Researcher: This site on a CheW domain-containing protein from Myxococcia is largely aliphatic, with acidic residues and prolines in the adjoining loops. How does a 67-residue minibinder cover such a greasy surface while satisfying the polar groups around it?

The target sequence is: MAELRNVIVFSIARSAGGGAARYALELRWVREVVSLGFITNVPTAPTAVSGVCNLHGTILPVLDVSGLLGEECGPPARQGDGALVIELEGLVVALRVDQVDHVASLHETGGAVIDGAGRTLTLLDPAKLIRRATELVIAAGAGEAPPS

The starting binder is: SRIKRMKIEMMQVYRRQIKSSIRRLREFMAKGRRSREEREELGRLIQKLMVDKVLKSDLGEQVEALN

This is the structural model for those sequences.
């Protein structure tokens, strides 16, 4: 039987063509849903990891989910934007979102969940997102290691 | 100026820390199997690397604005 997953459904605006991409993420990885305070963004590096914020005294990276998935990055994170704070094995990051839709229990099939209208939503895997962000950060740092 | 010089020195500190973090990250990735404790240490290292890179880049923009 398909497994029910307790998820948060959210959306991120697409840069081109309008509309929004909708995703699901299991609640077990979500520490909180916040409105971002002051953000230090460095848009000169076109990566999905280009900003940090201070949350409760801890500096967290602010990530662009669309950019991590290999799609066009959305607009830079701004103070007041929504974010999901997730924790996975010592790593704590903020995922910027445009809108949080709702929380639901949805059936999981093949890395996706089925919403109440029968539509398929991508079920995000935070470990994969973090691994992708790591790859991007390492690649950008390769020019700093020439040694000799 | 003194402030500009200090920011440049801070960028060099971040540069060395980033270089060290990348070296450690590559060592972790080469090991194959990892305990729970090692995975958590790896997670903290990845977070530090992300943060340090952004902060170093921000300092670079601040130095440029002082020109």
């Amino acid at each position: 039987m398909a497994e029910l997953r307790n998820v948060i459904v959210f959306s991120i605006a697409r840069s081109a063509g309008g509309g929004a991409a909708r995703y699901a993420l299991e609640l077990r990885w979500v520490r909180e849903v916040v409105s971002l305070g002051f953000i230090t963004n460095v848009p000169t590096a076109p990566t999905a990891v280009s900003g940090v914020c201070n949350l409760h005294g801890t500096i967290l990276p602010v990530l662009d989910v669309s950019g991590l998935l290999g799609e066009e990055c959305g607009p830079p994170a701004r103070q007041g934007d929504g974010a999901l704070v997730i924790e996975l094995e010592g790593l704590v990051v903020a995922l910027r979102v445009d809108q949080v839709d709702h929380v639901a229990s949805l059936h999981e099939t093949g890395g996706a969940v089925i919403d109440g209208a029968g539509r398929t939503l991508t079920l995000l895997d935070p470990a994969k997102l973090i691994r992708r962000a790591t790859e991007l950060v390492i690649a950008a740092g390769a020019g700093e290691a020439p040694p000799s | 100026s003194r402030i500009k010089r200090m920011k440049i020195e801070m960028m060099q500190v971040y540069r060395r820390q980033i270089k060290s973090s990348i070296r450690r990250l590559r060592e972790f990735m080469a090991k194959g199997r990892r305990s729970r404790e090692e995975r958590e240490e790896l997670g903290r290292l990845i977070q530090k690397l992300m943060v340090d890179k952004v902060l170093k880049s921000d300092l670079g923009e601040q130095v440029e604005a002082l020109n």

Modeller: Every structure and binding effect here is computed, and however reasonable it looks, none is measured. In the starting model, the binder's second helix makes most of the contacts, and its first helix adds a few. Each round is compared with the working design, the best so far. Residues belong to the binder unless labelled as the target's.

Researcher: The first change is p.Arg15Trp, in the first helix. What happens?

Modeller: Arg15 has no steady contact with the target. The variant comes out far behind in the prediction, so the starting design stays. Trp15 cannot be placed reliably, which leaves no contacts to explain the drop.

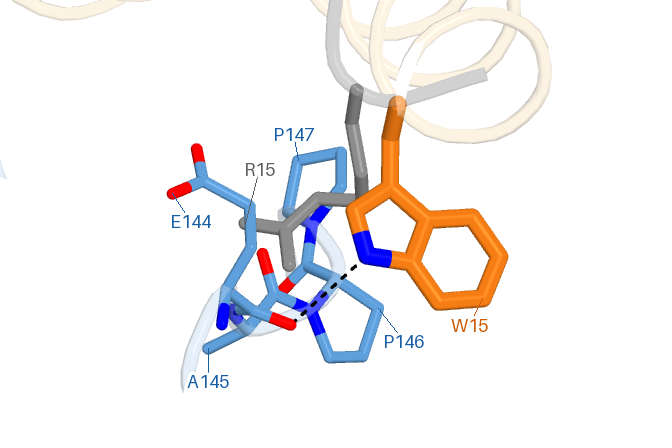
Close-up of p.Arg15Trp, with the old side chain gray, the new one orange, and target Glu144, Ala145, Pro146 and Pro147 blue. Only one of the repeated predictions is pictured each time, with dashes for its possible hydrogen bonds; the text goes by what most predictions agree on, which may be fewer bonds.

Researcher: What about p.Lys19His together with p.Arg39Gly?

Modeller: Lys19, in the first helix, makes no lasting contact, while Arg39, in the second, forms a salt bridge with target Glu89. Predicted affinity decreases sharply, and both changes are dropped. No dependable complex emerges. Glycine removes the charge and may loosen the helix, though the histidine could share the blame.

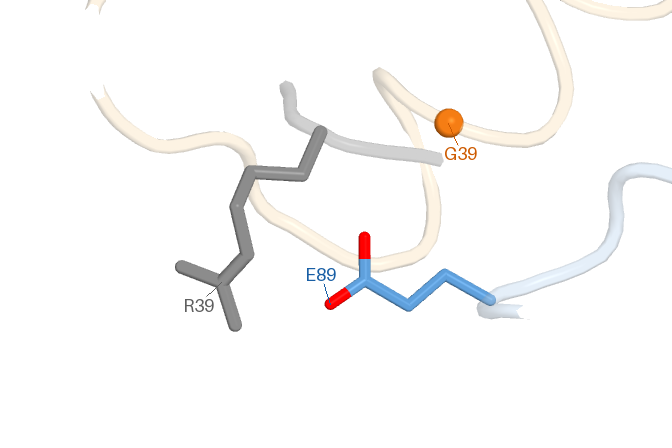
Close-up of p.Arg39Gly with target Glu89.

Researcher: How do p.Ile18Lys and p.Gln47Ile fare?

Modeller: Ile18 only grazes target Glu144. Gln47, in the second helix, lies against target Pro61, Leu91 and Val92 and hydrogen-bonds to that valine's backbone. The pair is strongly disfavored by the calculation and is set aside. Its binding geometry is uncertain. An isoleucine side chain cannot make that hydrogen bond, which may matter, but its effect is mixed with the lysine's.

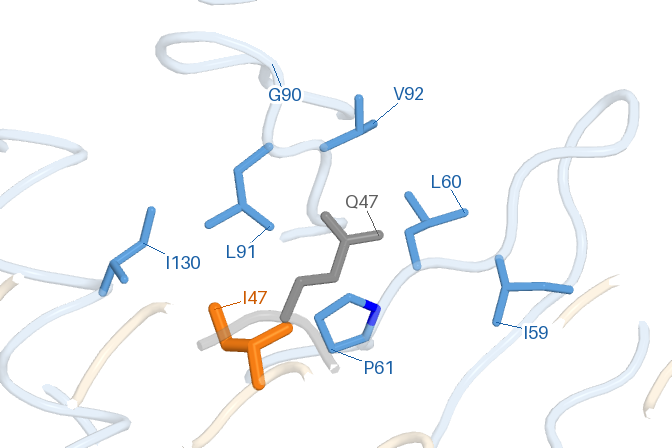
The p.Gln47Ile change with target Pro61, Leu91 and Val92.

Researcher: And p.Ser57Asp alone?

Modeller: Ser57, further along the second helix, rests on Val42 in a target loop. Predicted affinity increases, and Asp57 enters the working design. It touches the same valine. Elsewhere, Ile22 gains target Ile138, while Lys53 gains target Ala140 but loses its hydrogen bond to the backbone of target Val137. The binder may settle a little differently, but the aspartate's own contact does not explain the gain.

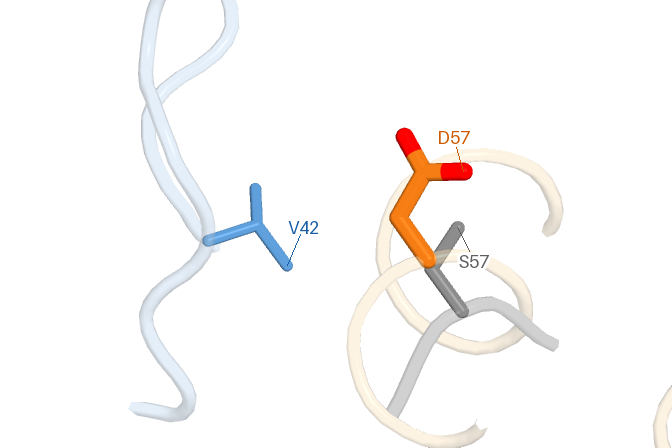
Close-up of p.Ser57Asp with target Val42.

Researcher: What do p.Ile22Lys and p.Arg26Glu do in the first helix?

Modeller: Ile22 sits against Ile138 and Gly141 of the target helix, and Arg26 brushes target Ile138 and Ala142. This variant is expected to be a weaker binder and is not kept. Lys22 still touches target Ile138 and hydrogen-bonds to its backbone, Glu26 has no stable partner, and Gln47 loses its packing against target Pro61 and Leu91. A charge at position 22 may suit this nonpolar patch poorly, although either change could be responsible.

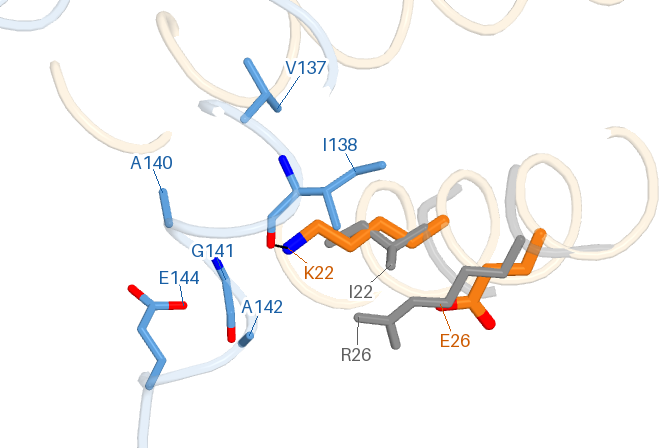
The p.Ile22Lys and p.Arg26Glu changes with target Ile138, Gly141 and Ala142.

Researcher: Next is p.Glu61Leu, toward the end of the second helix.

Modeller: Glu61 leans on target Pro43. The change is favored by the calculation and joins the working design. Leu61 only skims target Asn41, Val42 and Pro43, while Gln12 and Arg15 in the other helix now reach target Pro147. An uncharged side chain may be easier to accommodate beside this loop, but such light contact is a thin explanation.

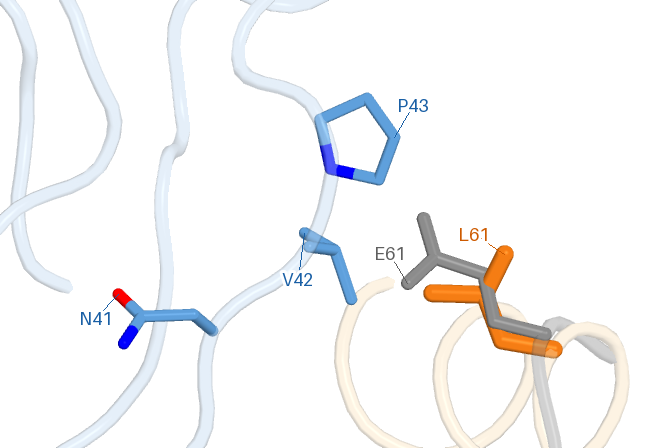
Close-up of p.Glu61Leu with target Asn41, Val42 and Pro43.

Researcher: What follows from p.Arg26Met with p.Val54Tyr?

Modeller: Arg26 has only glancing contact with the target helix, whereas Val54 nestles among target Val42, Val49, Gly51 and Val52. The result is a much poorer predicted binder, and neither change stays. The model finds no convincing way to seat it. Tyrosine is probably too large for the valine's space, though this round does not separate it from the methionine.

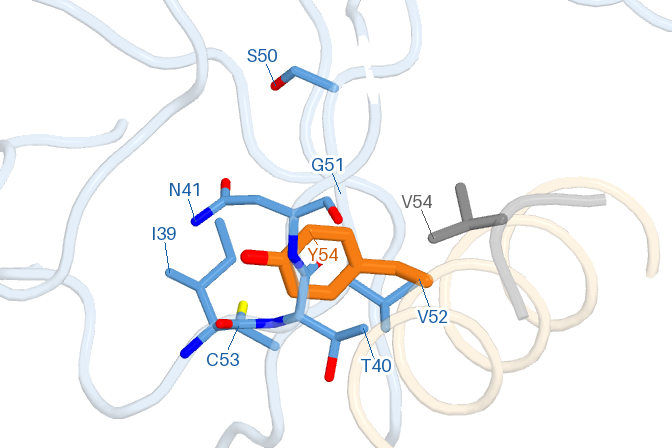
The p.Val54Tyr change laid onto the earlier design's pose, with target Ser50, Gly51 and Val52.

Researcher: And p.Glu40Arg combined with p.Leu61Glu?

Modeller: Glu40, in the second helix, lies against target Glu89, and Leu61 lightly touches the loop around target Val42. The combination comes out behind in the prediction, so the working design stands. Arg40 touches target Glu89 without forming the salt bridge one might expect. Glu61 now meets target Val42, which Val54 loses. Undoing the favorable leucine could account for the decline, so the arginine's effect is unclear.

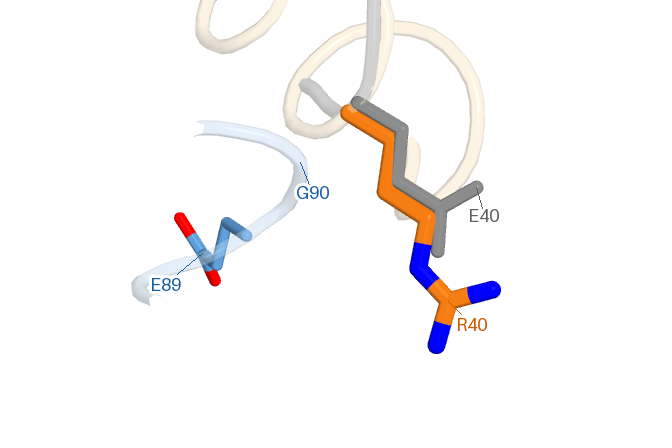
Close-up of p.Glu40Arg with target Glu89 and Gly90.

Researcher: How about two aromatic residues, p.Gln47Tyr and p.Asp57Phe?

Modeller: In the working design, Gln47 hydrogen-bonds to the backbones of target Ile59 and Val92. Asp57 touches target Val42 and sits near the like charge of target Glu144. Predicted affinity decreases greatly, and the pair is discarded. There is no trustworthy bound structure. The rings may crowd the interface, and each also displaces something useful: the glutamine's hydrogen bonds and the previously favored aspartate.

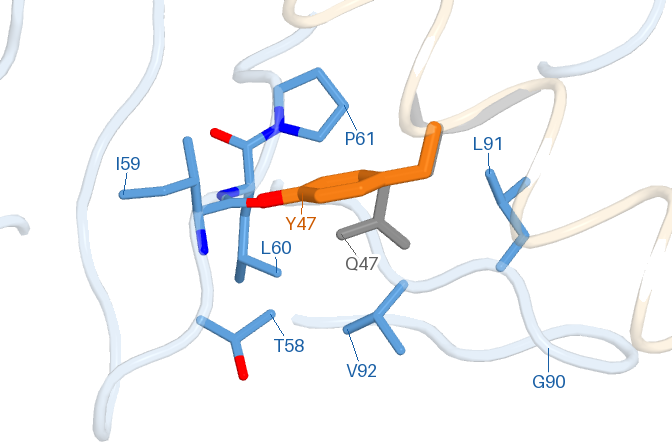
The p.Gln47Tyr change laid onto the earlier design's pose, with target Ile59, Pro61 and Val92.

Researcher: What does p.Gln47Met do by itself?

Modeller: Besides those backbone bonds, Gln47 fits against target Pro61, Leu91 and Val92. Methionine is heavily disfavored by the calculation, so glutamine stays. Again the binder cannot be placed with confidence. Methionine is flexible and similar in size but lacks the amide, which suggests that these target strands need a hydrogen-bonding partner as well as something to fill the space.

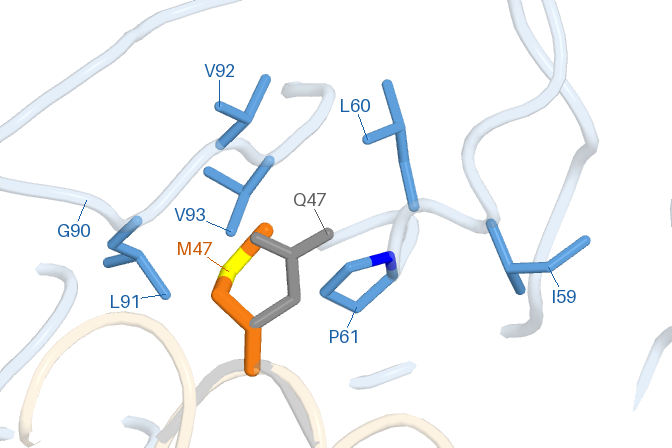
The p.Gln47Met change laid onto the earlier design's pose, with target Ile59, Leu91 and Val92.

Researcher: And p.Lys53Arg, in the second helix?

Modeller: Lys53 lies across target Val137 and Ala140. The arginine variant is a poorer predicted binder, and lysine is retained. Arg53 touches the same residues, while Met50 gains target Val49 and Val54 trades target Val42 for target Ser50. Since the charge is unchanged, the broader guanidinium group may be nudging the helix, but the contacts give no clear cause.

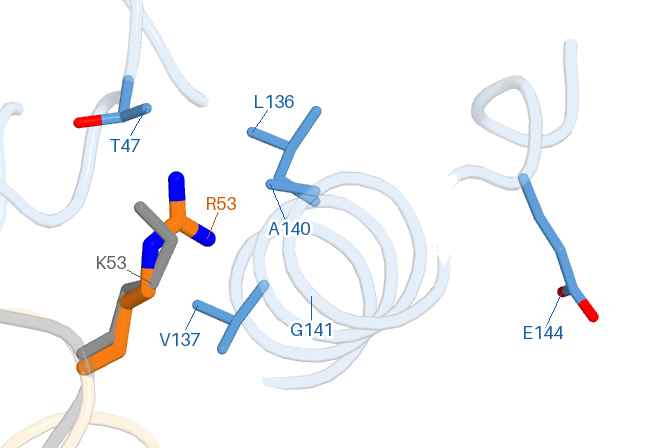
Close-up of p.Lys53Arg with target Val137, Ala140 and Glu144.

Researcher: This round pairs p.Arg15Trp with p.Leu25Ile. What is the result?

Modeller: By now Arg15 forms a salt bridge with target Glu144 and touches target Pro146 and Pro147. Leu25 rests on target Ile138. The pair comes out ahead in the prediction, and both are carried forward. Trp15 covers target Ala145, Pro146 and Pro147 and hydrogen-bonds to the backbones of target Glu144 and Ala145, while Ile25 hardly reaches target Ile138. Ile8, Met11 and Gln12 also gain contacts with the target's tail.

Aromatic rings sit well on prolines, so that packing plausibly helps, but neither change is isolated here. The same tryptophan is strongly disfavored in the starting design, so its effect appears to depend on the residues at positions 25, 57 or 61.

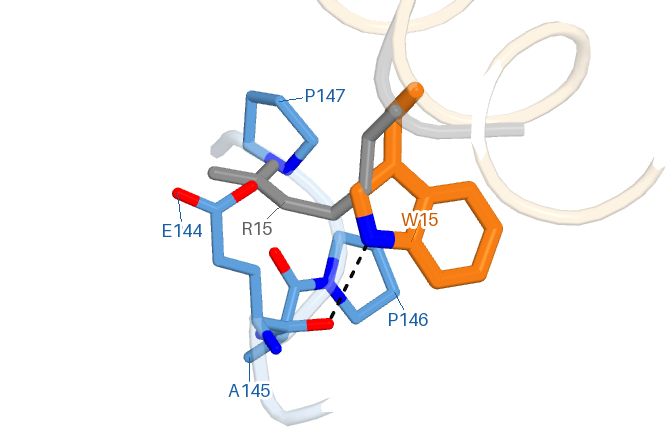
The p.Arg15Trp change with target Glu144, Ala145, Pro146 and Pro147.

Researcher: What about p.Arg26Trp?

Modeller: Arg26 just reaches target Ile138 and Ala142. Predicted affinity is essentially unchanged, and the working design keeps arginine. Trp26 does settle against target Ile138, so extra nonpolar contact at this edge seems to add little.

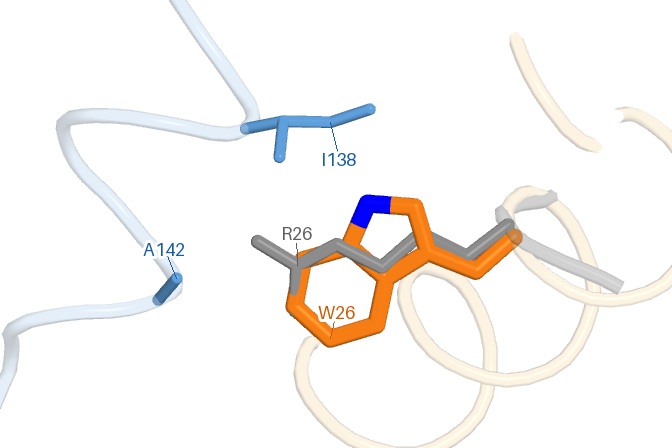
Close-up of p.Arg26Trp with target Ile138 and Ala142.

Researcher: How does p.Gln47Arg compare?

Modeller: Gln47 still links the backbones of target Ile59 and Val92. The variant comes out about level in the prediction and is not adopted. Arg47 keeps the hydrogen bond to target Ile59 and the contact with target Leu91, but loses target Pro61 and Val92. Unlike methionine, arginine has a side chain that donates hydrogen bonds, which may be why it is tolerated.

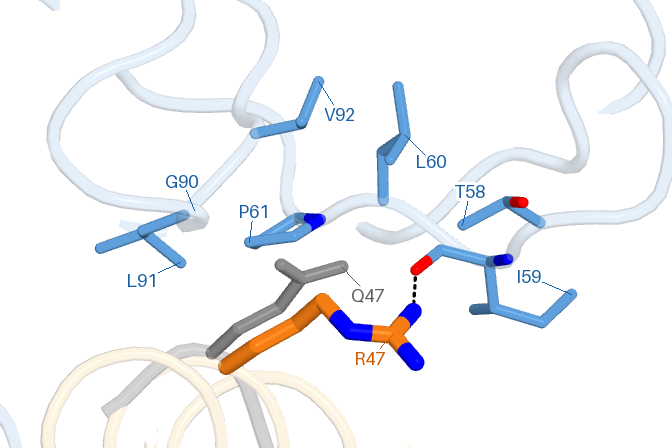
The p.Gln47Arg change with target Ile59, Pro61, Leu91 and Val92.

Researcher: And p.Leu49Asp?

Modeller: Leu49, in the second helix, presses against target Val137. With aspartate, the design is expected to be a far weaker binder, so leucine remains. No reliable bound arrangement appears. The likely cost is stripping water from a carboxylate beside a nonpolar side chain, and aspartate is also a poorer helix former.

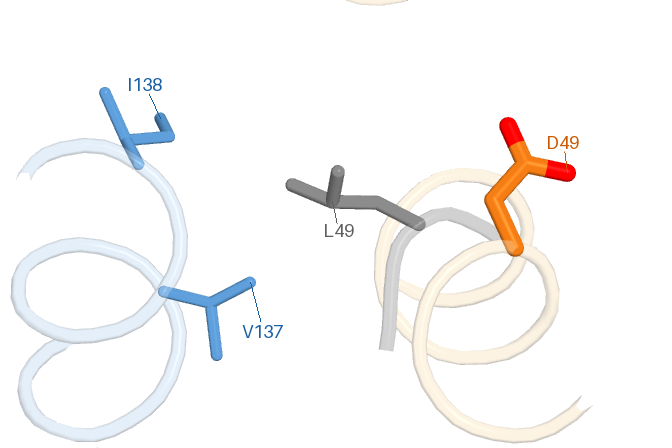
The p.Leu49Asp change laid onto the earlier design's pose, with target Val137 and Ile138.

Researcher: What happens with p.Trp15Arg and p.Leu61Glu?

Modeller: Trp15 holds the target's tail through packing and backbone hydrogen bonds, and Leu61 grazes target Pro43. Predicted affinity decreases, and neither reversal is kept. Arg15 only brushes the tail, and Ile8, Met11 and Gln12 lose contacts there, although Glu61 gains a hydrogen bond to target Thr44. This fits a useful role for tryptophan, but losing the leucine may also contribute.

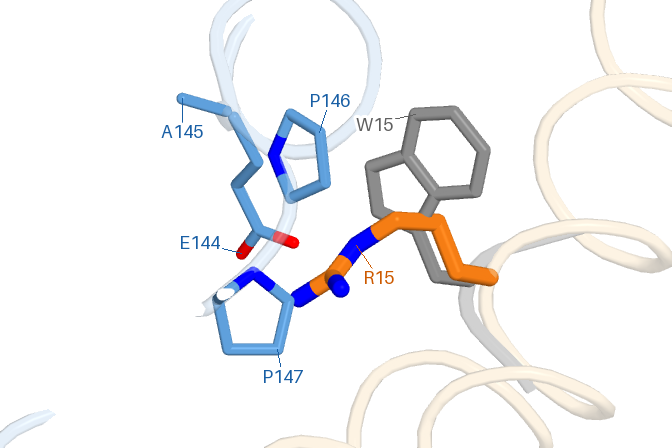
Close-up of p.Trp15Arg with target Glu144, Ala145, Pro146 and Pro147.

Researcher: How do p.Ile18Ala and p.Ile22Thr turn out?

Modeller: Ile18 makes slight contact with target Gly141, while Ile22 covers target Ile138, Gly141 and Ala142. The calculation has no clear preference, so both isoleucines stay. Ala18 has no steady contact, and Thr22 retains only target Ile138. Trp15 and Lys19 lose hydrogen bonds to the target backbone, but Arg44 gains a backbone bond with target Gly90, and Ile46 and Leu49 add packing on the target helix. The gains may offset the losses.

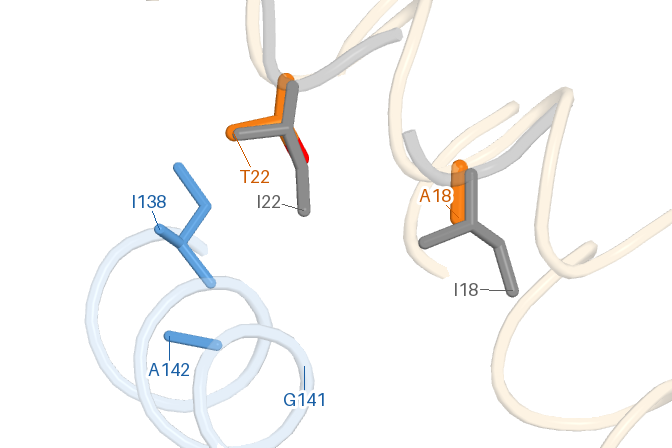
The p.Ile22Thr and p.Ile18Ala changes with target Ile138, Gly141 and Ala142.

Researcher: And p.Gln12Leu with p.Gln47Ile?

Modeller: Gln12 touches target Pro147 and hydrogen-bonds to its backbone, and Gln47 has its bonds to target Ile59 and Val92. The pair is disfavored by the calculation and left out. Leu12 merely skims target Pro146 and Pro147, while Ile47 lies against target Pro61 and Leu91 without hydrogen bonding. Losing those polar links is the probable cost, though it cannot be divided between the two positions.

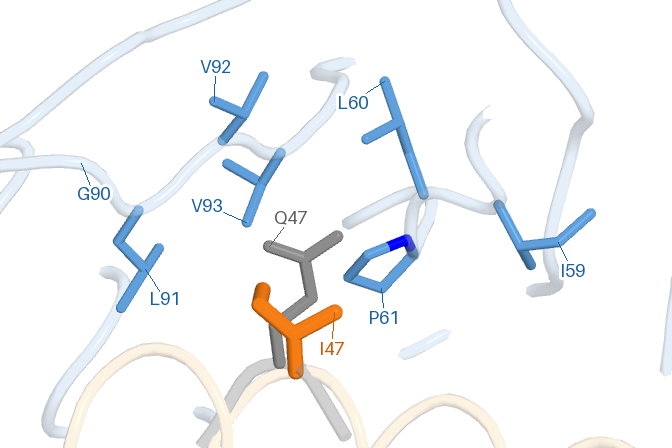
Close-up of p.Gln47Ile with target Ile59, Pro61, Leu91 and Val92.

Researcher: Which design is best overall?

Modeller: The one carrying p.Arg15Trp, p.Leu25Ile, p.Ser57Asp and p.Glu61Leu. It is expected to be a much stronger binder than the start, and its interface is modelled with confidence.

Its sequence is: SRIKRMKIEMMQVYWRQIKSSIRRIREFMAKGRRSREEREELGRLIQKLMVDKVLKDDLGLQVEALN

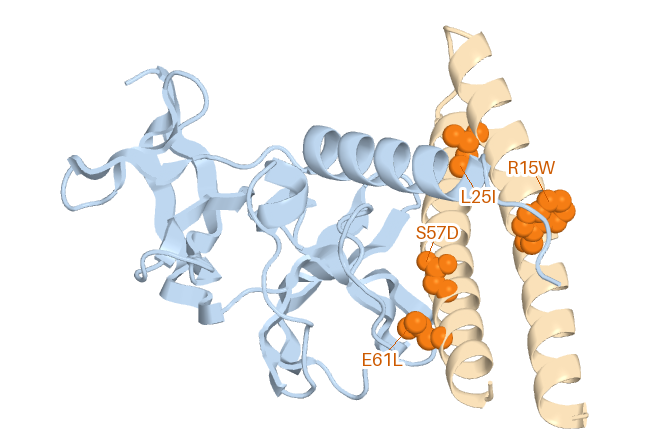
The whole final complex, with the target pale blue, the binder pale orange, and side chains that differ from the start as orange spheres.

Researcher: So what does this target want from a binder?

Modeller: The predictions favor a second helix with an aliphatic face, formed by Ile46, Leu49, Met50, Val51 and Val54, and a flexible hydrogen-bond donor at position 47 for the target's strand backbone. Glutamine serves there, and arginine does about as well. Around that face, Arg39 pairs with target Glu89, and Lys53 and Lys56 with target Glu144. Aspartate at 57 and leucine at 61 each increase predicted affinity, for reasons the contacts leave unclear.

On the first helix, Trp15 and Gln12 engage the target's proline-rich tail, though tryptophan is favored only in the company of Ile25, Asp57 and Leu61. Smaller uncharged residues at 18 and 22 are tolerated together, as is tryptophan at 26.

The clearest things to avoid, according to the predictions, are methionine at 47, aspartate at 49 and, less severely, arginine at 53. Paired changes also argue, with less certainty, against isoleucine or tyrosine at 47, aromatic bulk at 54 or 57, lysine at 22 and glycine at 39.